Side-chain swaps in an antibody Fv designed against a halobacterial cupin

The target is a cupin from Halobacteria, possibly a single domain of the protein: MTLDAGEAVAAHDHPEREIVLYLIEGAIELTLDDEEYDLTAGDIVRFDGRREVSPRAIEPSVALILLAERSSD

The starting Fv, with VH and VL each numbered sequentially, is: VH: QVQLVQSGAEVKKPGASVKVSCRASGYTFTGDRISWVRQAPGQGLEWMGWINANSGVTDYSQKLQGRVTMTTDTSTNTVYMELRTLQSDDTAVYYCARESYDPRTKRRKGGLDVWGQGTTVTVSS VL: DVVMTQSPLSLPVTLGQPASISCRSSQSLLSSNSYLVANWFQQGPGQSPRRLIYKVSDRDSGVPDRFSGSGSGTDFTLKISRVEAEDVGVYYCMQHFQGRYTFGGGTKVEIK

Here is the predicted structure of the unmutated complex.
């Protein structure tokens, strides 16, 4: 995922997935439901795919996003 | 004793610029956003924009884009707001206000939890 | 273009009685990207604003229990269960949307 400064992804979810976001370069405002996080290069966030996620780049940003199937624990 | 301490009142003529300072006291900026909010006499609050006090990244209100510049000086724990091409309707009290940030969790707590005392800027011919 | 509409603009109340202030966002058509981040501020005469409520319903430190916030979607409410003389001032709601803040127009609370 590559975002230009000020670019955002509309709030969305990935039901039945676990999400890992690894920020390779840049800085991102990450919104998860009603919670807001500031991420910088090297940060890794892991969250339940049922949560609504909306990243917004503060600087030009590059992130790796992994969508894993949830185990039935 | 967390405080934001602003520079003193200013009187300006139309067309001039003003630069207001906001210094953190009782803590050091750790990734906080500092918003600037103004209030014209007898009017409500108007958000002008924010600056990340450590990175210098800014986001300005659409109304003021092109006239406002915010900067940070981390060595003095101070942010600045400069408003150019002043007109009489820019007469207001200018506040700085903090959005707190937890560097451990990377979480912003939202809102504007600490406010400066305000700086009165009067624009008169 | 997010607009926050507060009502009422003026609220005369009797000491010890409840008060209620409403705030509504105009962005309902695009609100799939809206987040429930309502904040409430109190500004006494000649004073800086003070945050009372953040994240819709969380009271700030030192804010009396008589203040409560609620809301969902685009409609938010601040309630004062029993108004005291020190509660006089102007109250503002604020919403955070896509990195930007928007204030309501304010509600002046007075003792009648």
């Amino acid at each position: 995922m590559t975002l230009d400064a000020g670019e955002a992804v509309a709030a969305h979810d990935h039901p039945e997935r676990e999400i890992v976001l690894y920020l390779i370069e840049g800085a991102i405002e990450l919104t998860l439901d009603d919670e807001e996080y500031d991420l910088t290069a090297g940060d890794i966030v892991r969250f339940d795919g049922r949560r609504e996620v909306s990243p917004r780049a503060i600087e030009p940003s590059v992130a790796l996003i992994l969508l894993a199937e949830r185990s039935s624990d | 004793q967390v405080q934001l301490v602003q520079s003193g009142a200013e009187v300006k003529k139309p067309g001039a610029s003003v630069k207001v300072s906001c210094r953190a006291s009782g803590y050091t900026f750790t990734g906080d956003r500092i918003s600037w909010v103004r209030q014209a006499p007898g009017q409500g609050l108007e958000w002008m924009g924010w600056i990340n006090a450590n990175s210098g990244v800014t986001d300005y209100s659409q109304k003021l884009q092109g006239r406002v510049t915010m900067t940070t000086d981390t060595s003095t724990n101070t942010v600045y707001m400069e408003l150019r091409t002043l007109q009489s309707d820019d007469t207001a009290v200018y506040y700085c206000a903090r959005e707190s940030y937890d560097p451990r969790t990377k979480r912003r707590k939202g809102g504007l939890d600490v406010w400066g005392q305000g700086t009165t800027v009067t624009v008169s011919s | 273009d997010v607009v926050m509409t507060q009502s009422p603009l003026s609220l005369p109340v009797t000491l010890g009685q409840p008060a209620s202030i409403s705030c509504r966002s105009s962005q309902s058509l695009l609100s799939s990207n809206s987040y429930l981040v309502a904040n409430w501020f109190q500004q006494g005469p000649g004073q800086s604003p003070r945050r009372l409520i953040y994240k819709v319903s969380d009271r700030d430190s030192g804010v009396p229990d008589r203040f409560s916030g609620s809301g969902s979607g685009t409609d938010f409410t601040l309630k004062i269960s029993r108004v005291e003389a020190e509660d006089v001032g102007v109250y503002y709601c604020m919403q955070h949307f896509q990195g930007r803040y928007t204030f309501g127009g304010g509600t002046k609370v007075e003792i009648k």

Every structure and outcome here reflects a computed prediction of the interface, and none comes from an experiment.

The first trial swaps VH arginine 33 to asparagine and VH arginine 107 to alanine, and it scores below the starting design. Originally, VH Arg33 forms a salt bridge with target Glu29, while VH Arg107 pairs with target Glu35 and lies against Tyr37. The variant cannot be placed reliably, perhaps because it offers these acidic strand residues less positive charge.

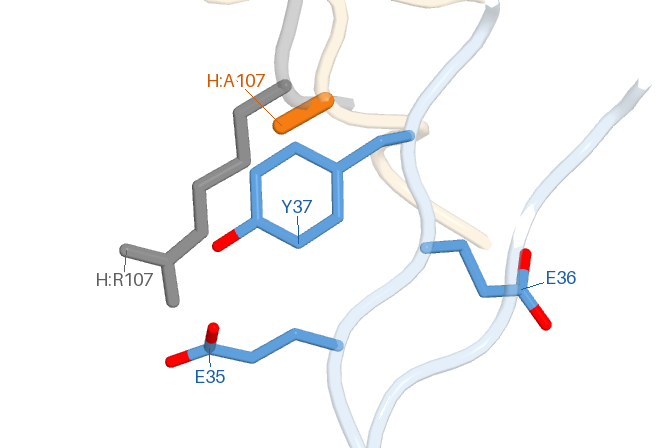
VH arginine 107 to alanine, with the old side chain gray, the new one orange and target Glu35, Glu36 and Tyr37 blue. Dashes in these pictures mark polar contacts in a single prediction; the discussion ignores those that don't recur across predictions.

Trial 2 changes VL leucine 29 to serine, valine 37 to phenylalanine and valine 56 to alanine, a set that is expected to help. None of the old residues holds a steady contact, but the larger VL Phe37 reaches target Asp34 and Glu36, and VL Lys55 gains a salt bridge to Asp34. The ring plausibly fills space that valine leaves open, although its effect is not isolated. This variant becomes the best design so far.

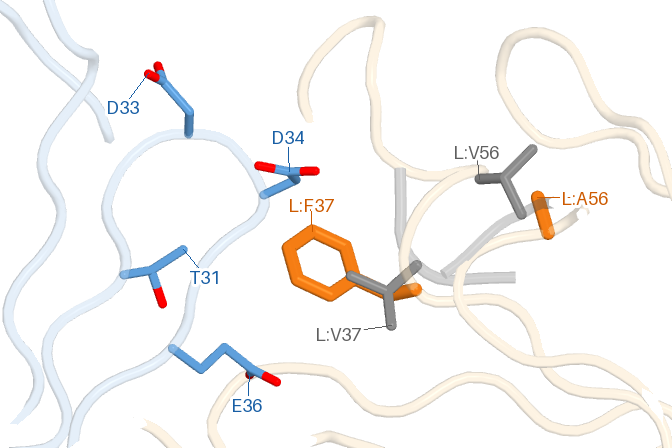
VL valine 37 to phenylalanine and valine 56 to alanine, with target Thr31, Asp33, Asp34 and Glu36.

In trial 3, VH arginine 108 to threonine with VL phenylalanine 37 to tyrosine is computed to be unfavorable. VH Thr108 keeps the backbone hydrogen bond to target Glu36 but cannot reproduce arginine's salt bridges to Glu36 and Asp38. VL Tyr37 still meets target Asp34 but no longer Glu36, so either swap could be responsible.

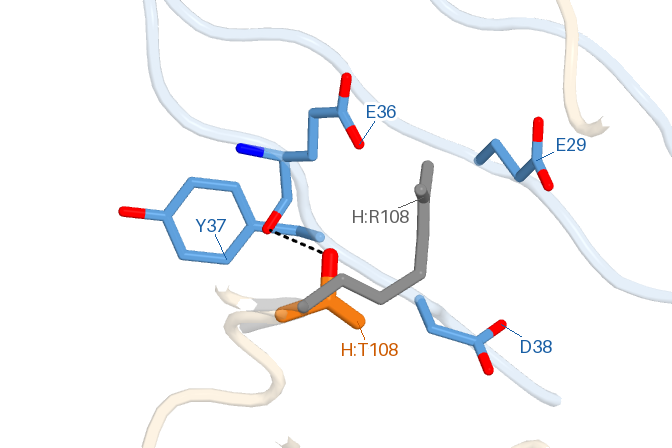
VH arginine 108 to threonine, with target Glu29, Glu36, Tyr37 and Asp38.

Trial 4 combines VH serine 55 to asparagine, valine 57 to alanine and arginine 108 to threonine, and scores far below the best design so far. No dependable pose emerges. Beyond removing the charge of VH Arg108, it trims VH Val57, which rests on target Ile58, and that may compound the loss.

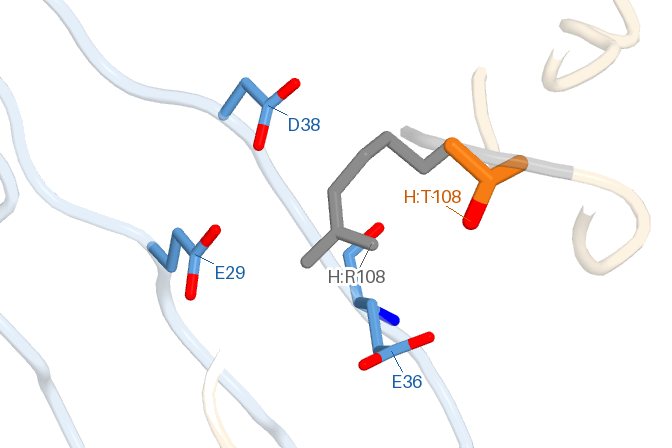
VH arginine 108 to threonine, overlaid on the earlier pose beside target Glu29, Glu36 and Asp38.

Swapping VH arginine 33 to tyrosine, threonine 58 to valine and aspartate 59 to glutamate in trial 5 is expected to hurt greatly. Beforehand, VH Arg33 pairs with target Glu29 and Asp38, VH Asp59 pairs with target Arg56, and VH Thr58 only grazes target Ile58. The new arrangement is uncertain, but a neutral tyrosine cannot replace arginine's ionic contacts.

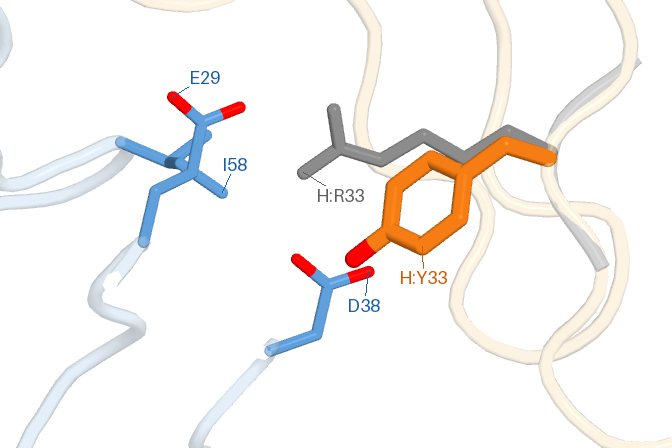
VH arginine 33 to tyrosine, overlaid on the earlier pose beside target Glu29, Asp38 and Ile58.

Trial 6 takes VH arginine 33 to aspartate, VL lysine 55 to isoleucine and VL glycine 99 to asparagine, and is computed to be strongly unfavorable. The variant has no clear placement. In the earlier pose, VH Asp33 would face target Glu29 and Asp38 with a like charge, and target Asp34 would lose its lysine partner.

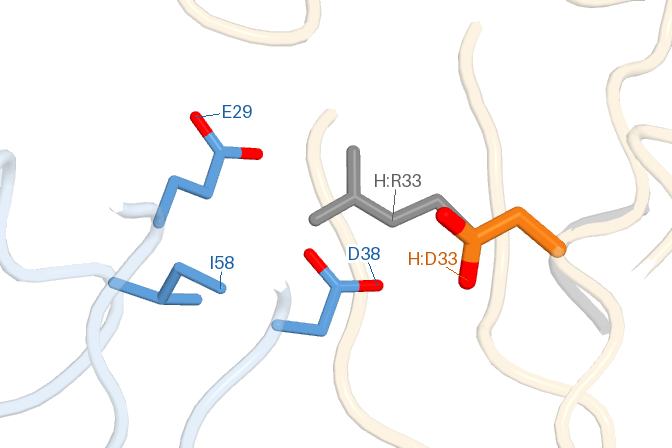
VH arginine 33 to aspartate, overlaid on the earlier pose beside target Glu29, Asp38 and Ile58.

With VH threonine 105 to valine and arginine 108 to asparagine, trial 7 scores far below the best design so far. Its pose is unresolved. VH Thr105 only brushes target Tyr37, so losing the salt bridges from VH Arg108 to target Glu36 and Asp38 is the likelier cause.

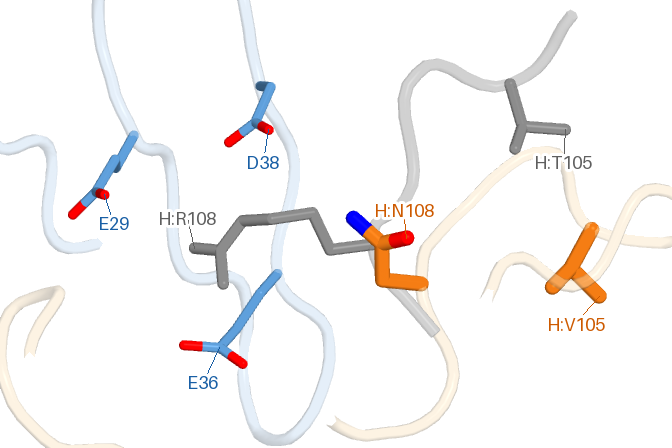
VH arginine 108 to asparagine and threonine 105 to valine, overlaid on the earlier pose beside target Glu29, Glu36 and Asp38.

Trial 8 swaps VH arginine 33 to lysine, VH glutamate 99 to threonine and VL leucine 36 to phenylalanine, and is expected to hurt. It keeps a positive charge at VH 33 and removes a negative one near target Glu36, yet yields no reliable pose. Lysine may not span neighboring carboxylates as arginine does, or phenylalanine may fit poorly where VL Leu36 meets target Asp34.

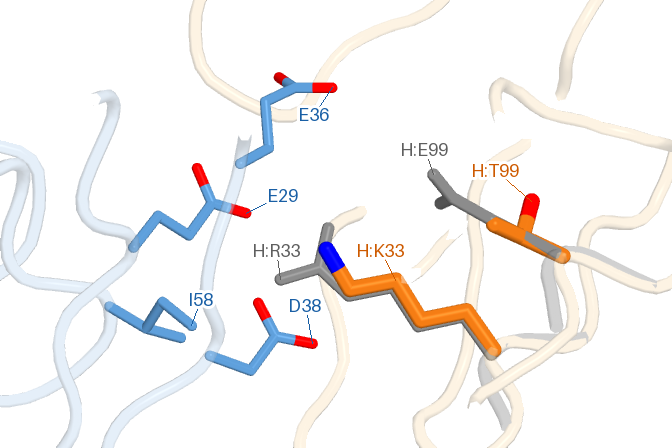
VH arginine 33 to lysine and glutamate 99 to threonine, overlaid on the earlier pose beside target Glu29, Glu36 and Asp38.

In trial 9, VH arginine 33 to tyrosine, arginine 107 to leucine and arginine 108 to lysine are together computed to be highly unfavorable. These arginines pair with target Glu29, Glu35, Glu36 and Asp38. A lone lysine probably cannot serve that much acidic surface, and the complex is no longer predicted with confidence.

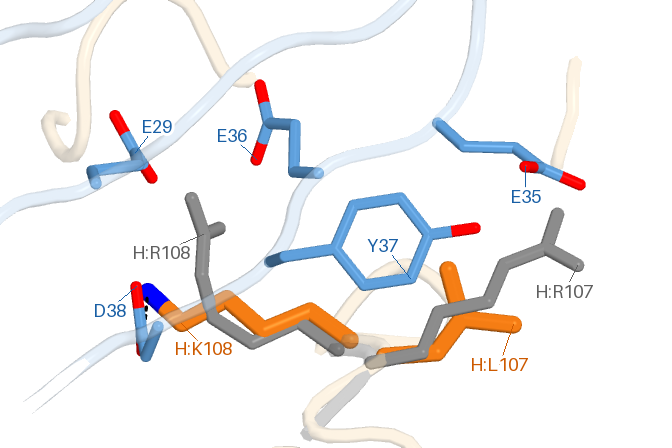
VH arginine 108 to lysine and arginine 107 to leucine, with target Glu29, Glu35, Glu36, Tyr37 and Asp38.

Trial 10 changes VH aspartate 59 to asparagine, VH lysine 106 to threonine and VL phenylalanine 37 to tryptophan, and scores below the best design so far. The pose shifts, salt bridges to target Arg56 and Asp43 disappear, and VL Trp37 hardly reaches target Asp34. VH Thr106 keeps its backbone bond to target Asp38 and lies against Leu39 and Asp43, while VH Tyr101 gains a hydrogen bond to the Asp38 backbone. These contacts apparently do not compensate.

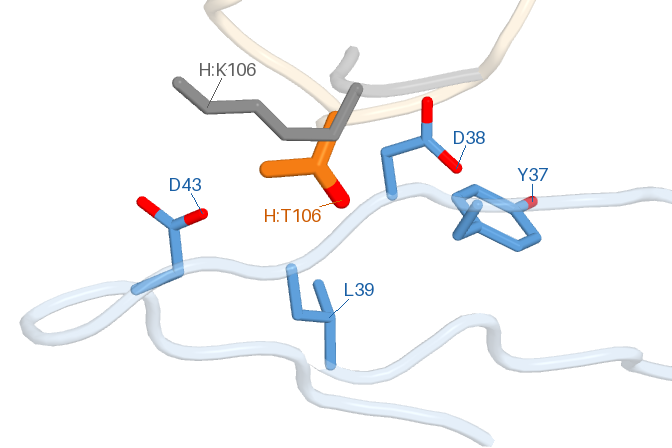
VH lysine 106 to threonine, with target Tyr37, Asp38, Leu39 and Asp43.

Trial 11 swaps VL asparagine 33 to tyrosine, histidine 96 to arginine and arginine 100 to histidine, and scores about level with the best design so far, which is retained. VL Tyr33 settles against target Asp33, Asp34 and Glu52. VL Arg96 replaces a hydrogen bond to target Glu36 with salt bridges to Glu29 and Glu36, and VL His100 removes a like charge near target Arg56. VH Asp59, however, now sits close to target Glu29, and that repulsion may offset the gains.

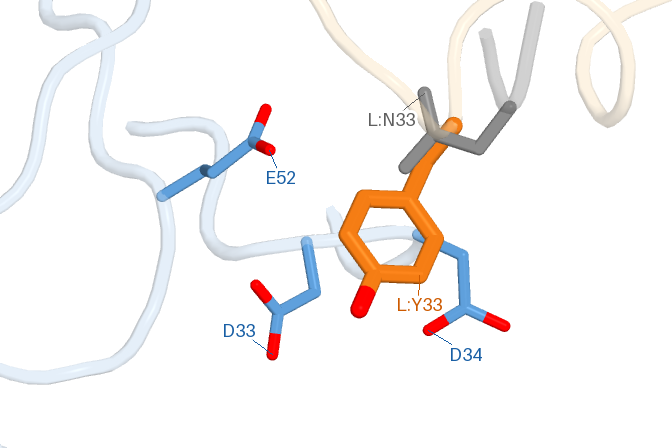
VL asparagine 33 to tyrosine, with target Asp33, Asp34 and Glu52.

In trial 12, VH arginine 33 to tyrosine, VH arginine 107 to glutamine and VL phenylalanine 37 to tyrosine are expected to hurt severely. No trustworthy pose remains. Glutamine is long and polar but cannot form a salt bridge with target Glu35, and the charge lost beside target Glu29 and Asp38 probably adds to the cost.

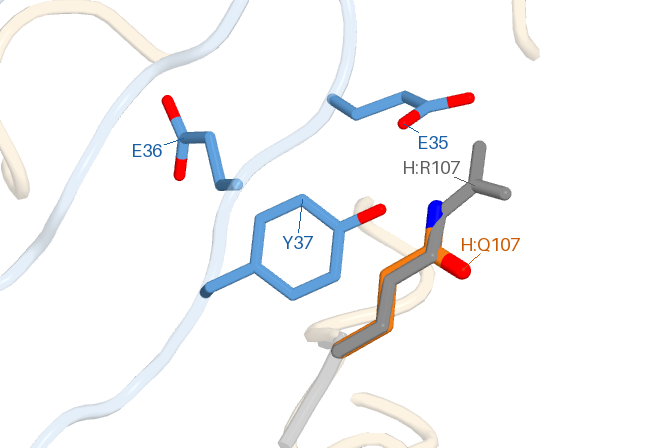
VH arginine 107 to glutamine, with target Glu35, Glu36 and Tyr37.

Trial 13 pairs VH serine 100 to leucine with VL asparagine 33 to tyrosine, and it scores above the best design so far and replaces it. Neither position touches the target steadily before or after. VH Tyr101 gains a hydrogen bond to the backbone of target Asp38, which suggests a loop adjustment, but direct contacts do not explain the result.

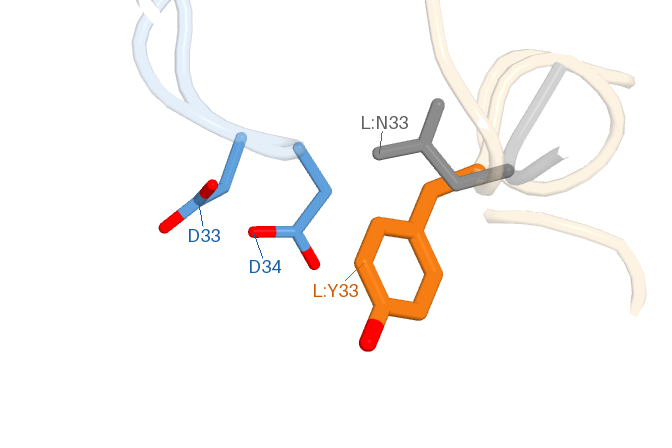
VL asparagine 33 to tyrosine, with target Asp33 and Asp34.

Changing VH arginine 107 to leucine, VH arginine 108 to glutamine and VL serine 31 to isoleucine in trial 14 is computed to be very unfavorable. The swaps remove side chains that pair with target Glu35, Glu36 and Asp38, along with a hydroxyl bonded to target Glu52. The variant cannot be positioned reliably, again consistent with a need for positive charge on this VH loop.

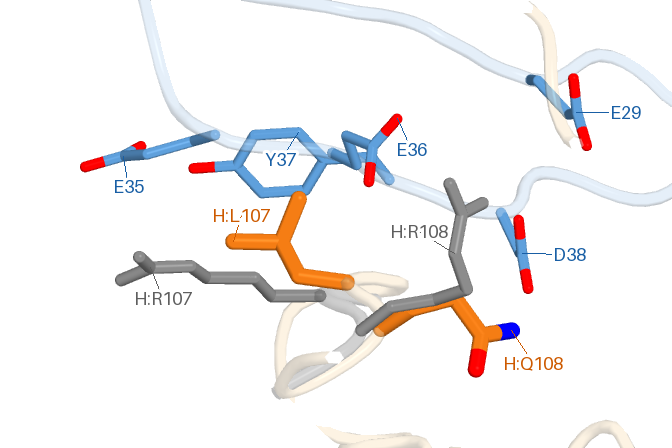
VH arginine 108 to glutamine and arginine 107 to leucine, overlaid on the earlier pose beside target Glu35, Glu36, Tyr37 and Asp38.

Trial 15 takes VH tyrosine 101 to threonine, VL serine 31 to glycine and VL alanine 38 to valine. It is computed to be favorable, and all three swaps are carried forward. VH 101 gives up its packing and hydrogen bond at target Asp38, VH Arg33 and Lys106 lose some packing, and VL 38 still has no steady contact. In exchange, VL Ser32 takes over hydrogen bonding to target Glu52 from VL Ser31, and VH Arg108 adds a salt bridge to target Glu29. The smaller residues may let their neighbors settle more favorably.

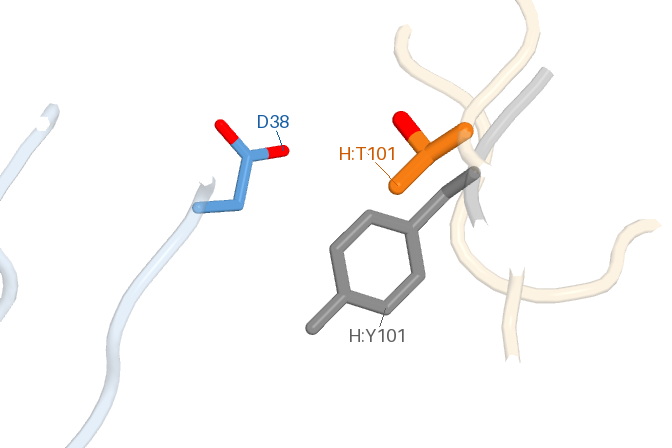
VH tyrosine 101 to threonine, with target Asp38.

In trial 16, VH threonine 105 to glutamate with VL tyrosine 33 to aspartate is expected to hurt. By this stage VL Tyr33 lies against target Asp33, Asp34 and Glu52, whereas its replacement only skims target Asp33. VH 105 stays marginal beside target Tyr37. Lost packing and extra negative charge near an acidic surface are both plausible causes.

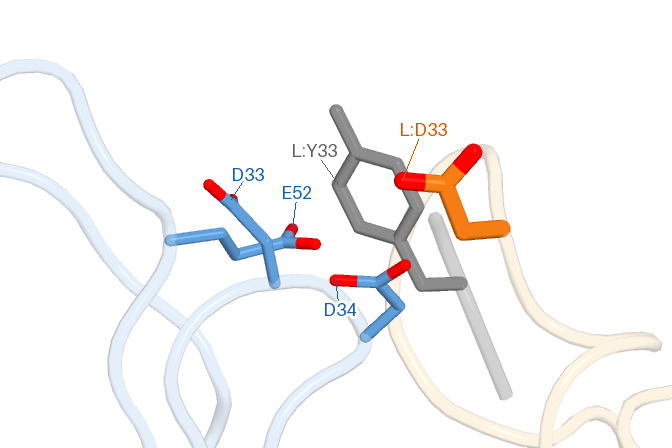
VL tyrosine 33 to aspartate, with target Asp33, Asp34 and Glu52.

Trial 17 swaps VH arginine 33 to phenylalanine, VL phenylalanine 37 to leucine and VL glutamine 98 to alanine, and scores far below the best design so far. VH Phe33 touches target Asp38 without any charge pairing, and VH Arg108 loses its salt bridges to target Glu36 and Asp38. VL Leu37 no longer reaches target Glu36, while VL Ala98 keeps its backbone hydrogen bonds but loses glutamine's bonds to target Ser54. New hydrogen bonds from VH Asn52 and VL His96 seem insufficient against such widespread losses.

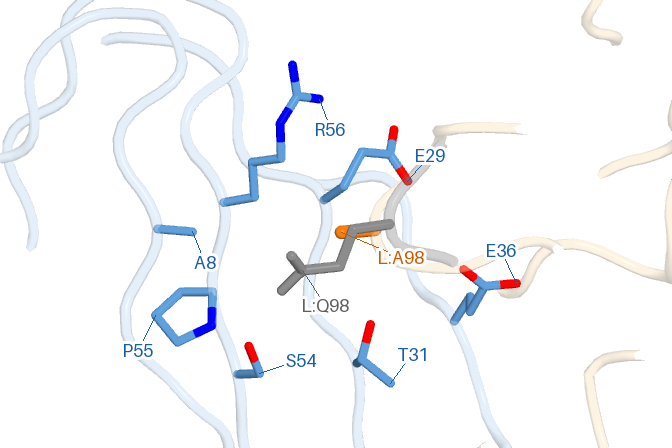
VL glutamine 98 to alanine, with target residues including Glu36, Ser54, Pro55 and Arg56.

Trial 18 changes VH aspartate 59 to histidine, VH threonine 101 to asparagine and VL glycine 99 to glutamine, and is expected to hurt greatly. VH 59 loses its salt bridge to target Arg56, and VH 101 remains peripheral. VL Gln99 contacts target Arg56, Ala57 and Ile58 but lacks glycine's backbone bond to target Glu29. VL Phe37, Phe97 and Gln98 also lose contacts, suggesting that the added side chain displaces the VL loops.

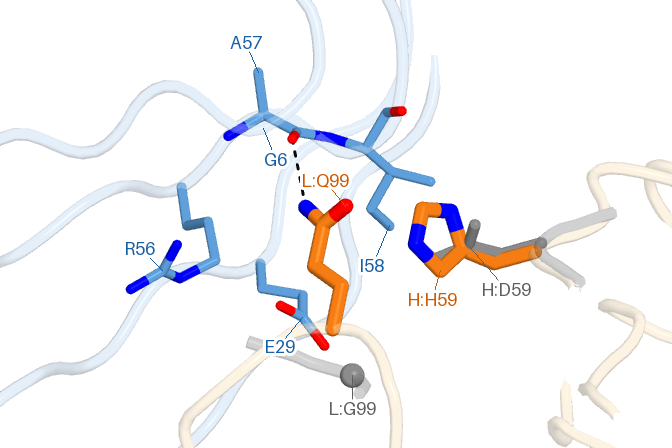
VL glycine 99 to glutamine and VH aspartate 59 to histidine, with the old binder overlaid on the new pose beside target Glu29, Arg56, Ala57 and Ile58.

The best design overall comes from trial 15. It scores far above the start, with moderate confidence in its predicted interface. It carries the new residues VH Leu100 and Thr101 and VL Ser29, Gly31, Tyr33, Phe37, Val38 and Ala56.

Its sequence is: VH: QVQLVQSGAEVKKPGASVKVSCRASGYTFTGDRISWVRQAPGQGLEWMGWINANSGVTDYSQKLQGRVTMTTDTSTNTVYMELRTLQSDDTAVYYCARELTDPRTKRRKGGLDVWGQGTTVTVSS VL: DVVMTQSPLSLPVTLGQPASISCRSSQSSLGSYSYLFVNWFQQGPGQSPRRLIYKASDRDSGVPDRFSGSGSGTDFTLKISRVEAEDVGVYYCMQHFQGRYTFGGGTKVEIK

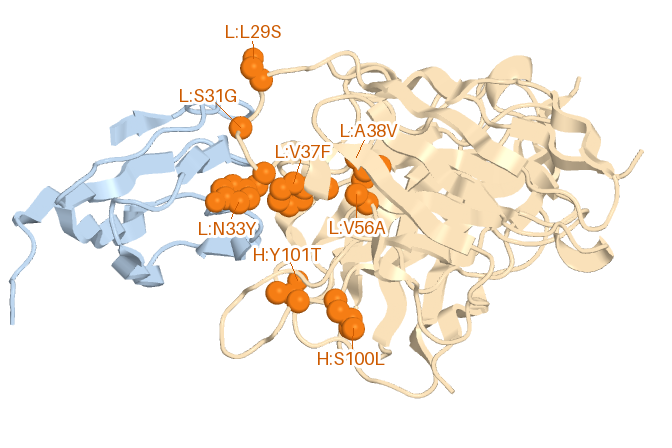
The final complex, with the target pale blue, the binder pale orange and side chains that differ from the start as orange spheres.

The predictions chiefly favor positive charge facing the target's acidic strands. VH Arg33, Arg107 and Arg108 together cover target Glu29, Glu35, Glu36 and Asp38, and the backbone at VH 106 and 108 hydrogen bonds to the target's backbone. Every variant replacing any of these arginines scores lower, even with lysine. VH Lys106 and VL Lys55 extend the pairing to target Asp43 and Asp34, while target Arg56 is best matched by aspartate at VH 59.

On VL, the predictions favor phenylalanine at 37 against target Asp34 and Glu36, tyrosine at 33 beside target Asp33, Asp34 and Glu52, glutamine at 98 for target Ser54, and glycine at 99 near target Glu29. Since every trial combines swaps, these individual preferences are inferences. The computed results argue against neutralizing the VH arginines, adding carboxylates near the acidic surface, replacing VL Phe37 with tyrosine, tryptophan or leucine, and adding bulk at VL Gly99.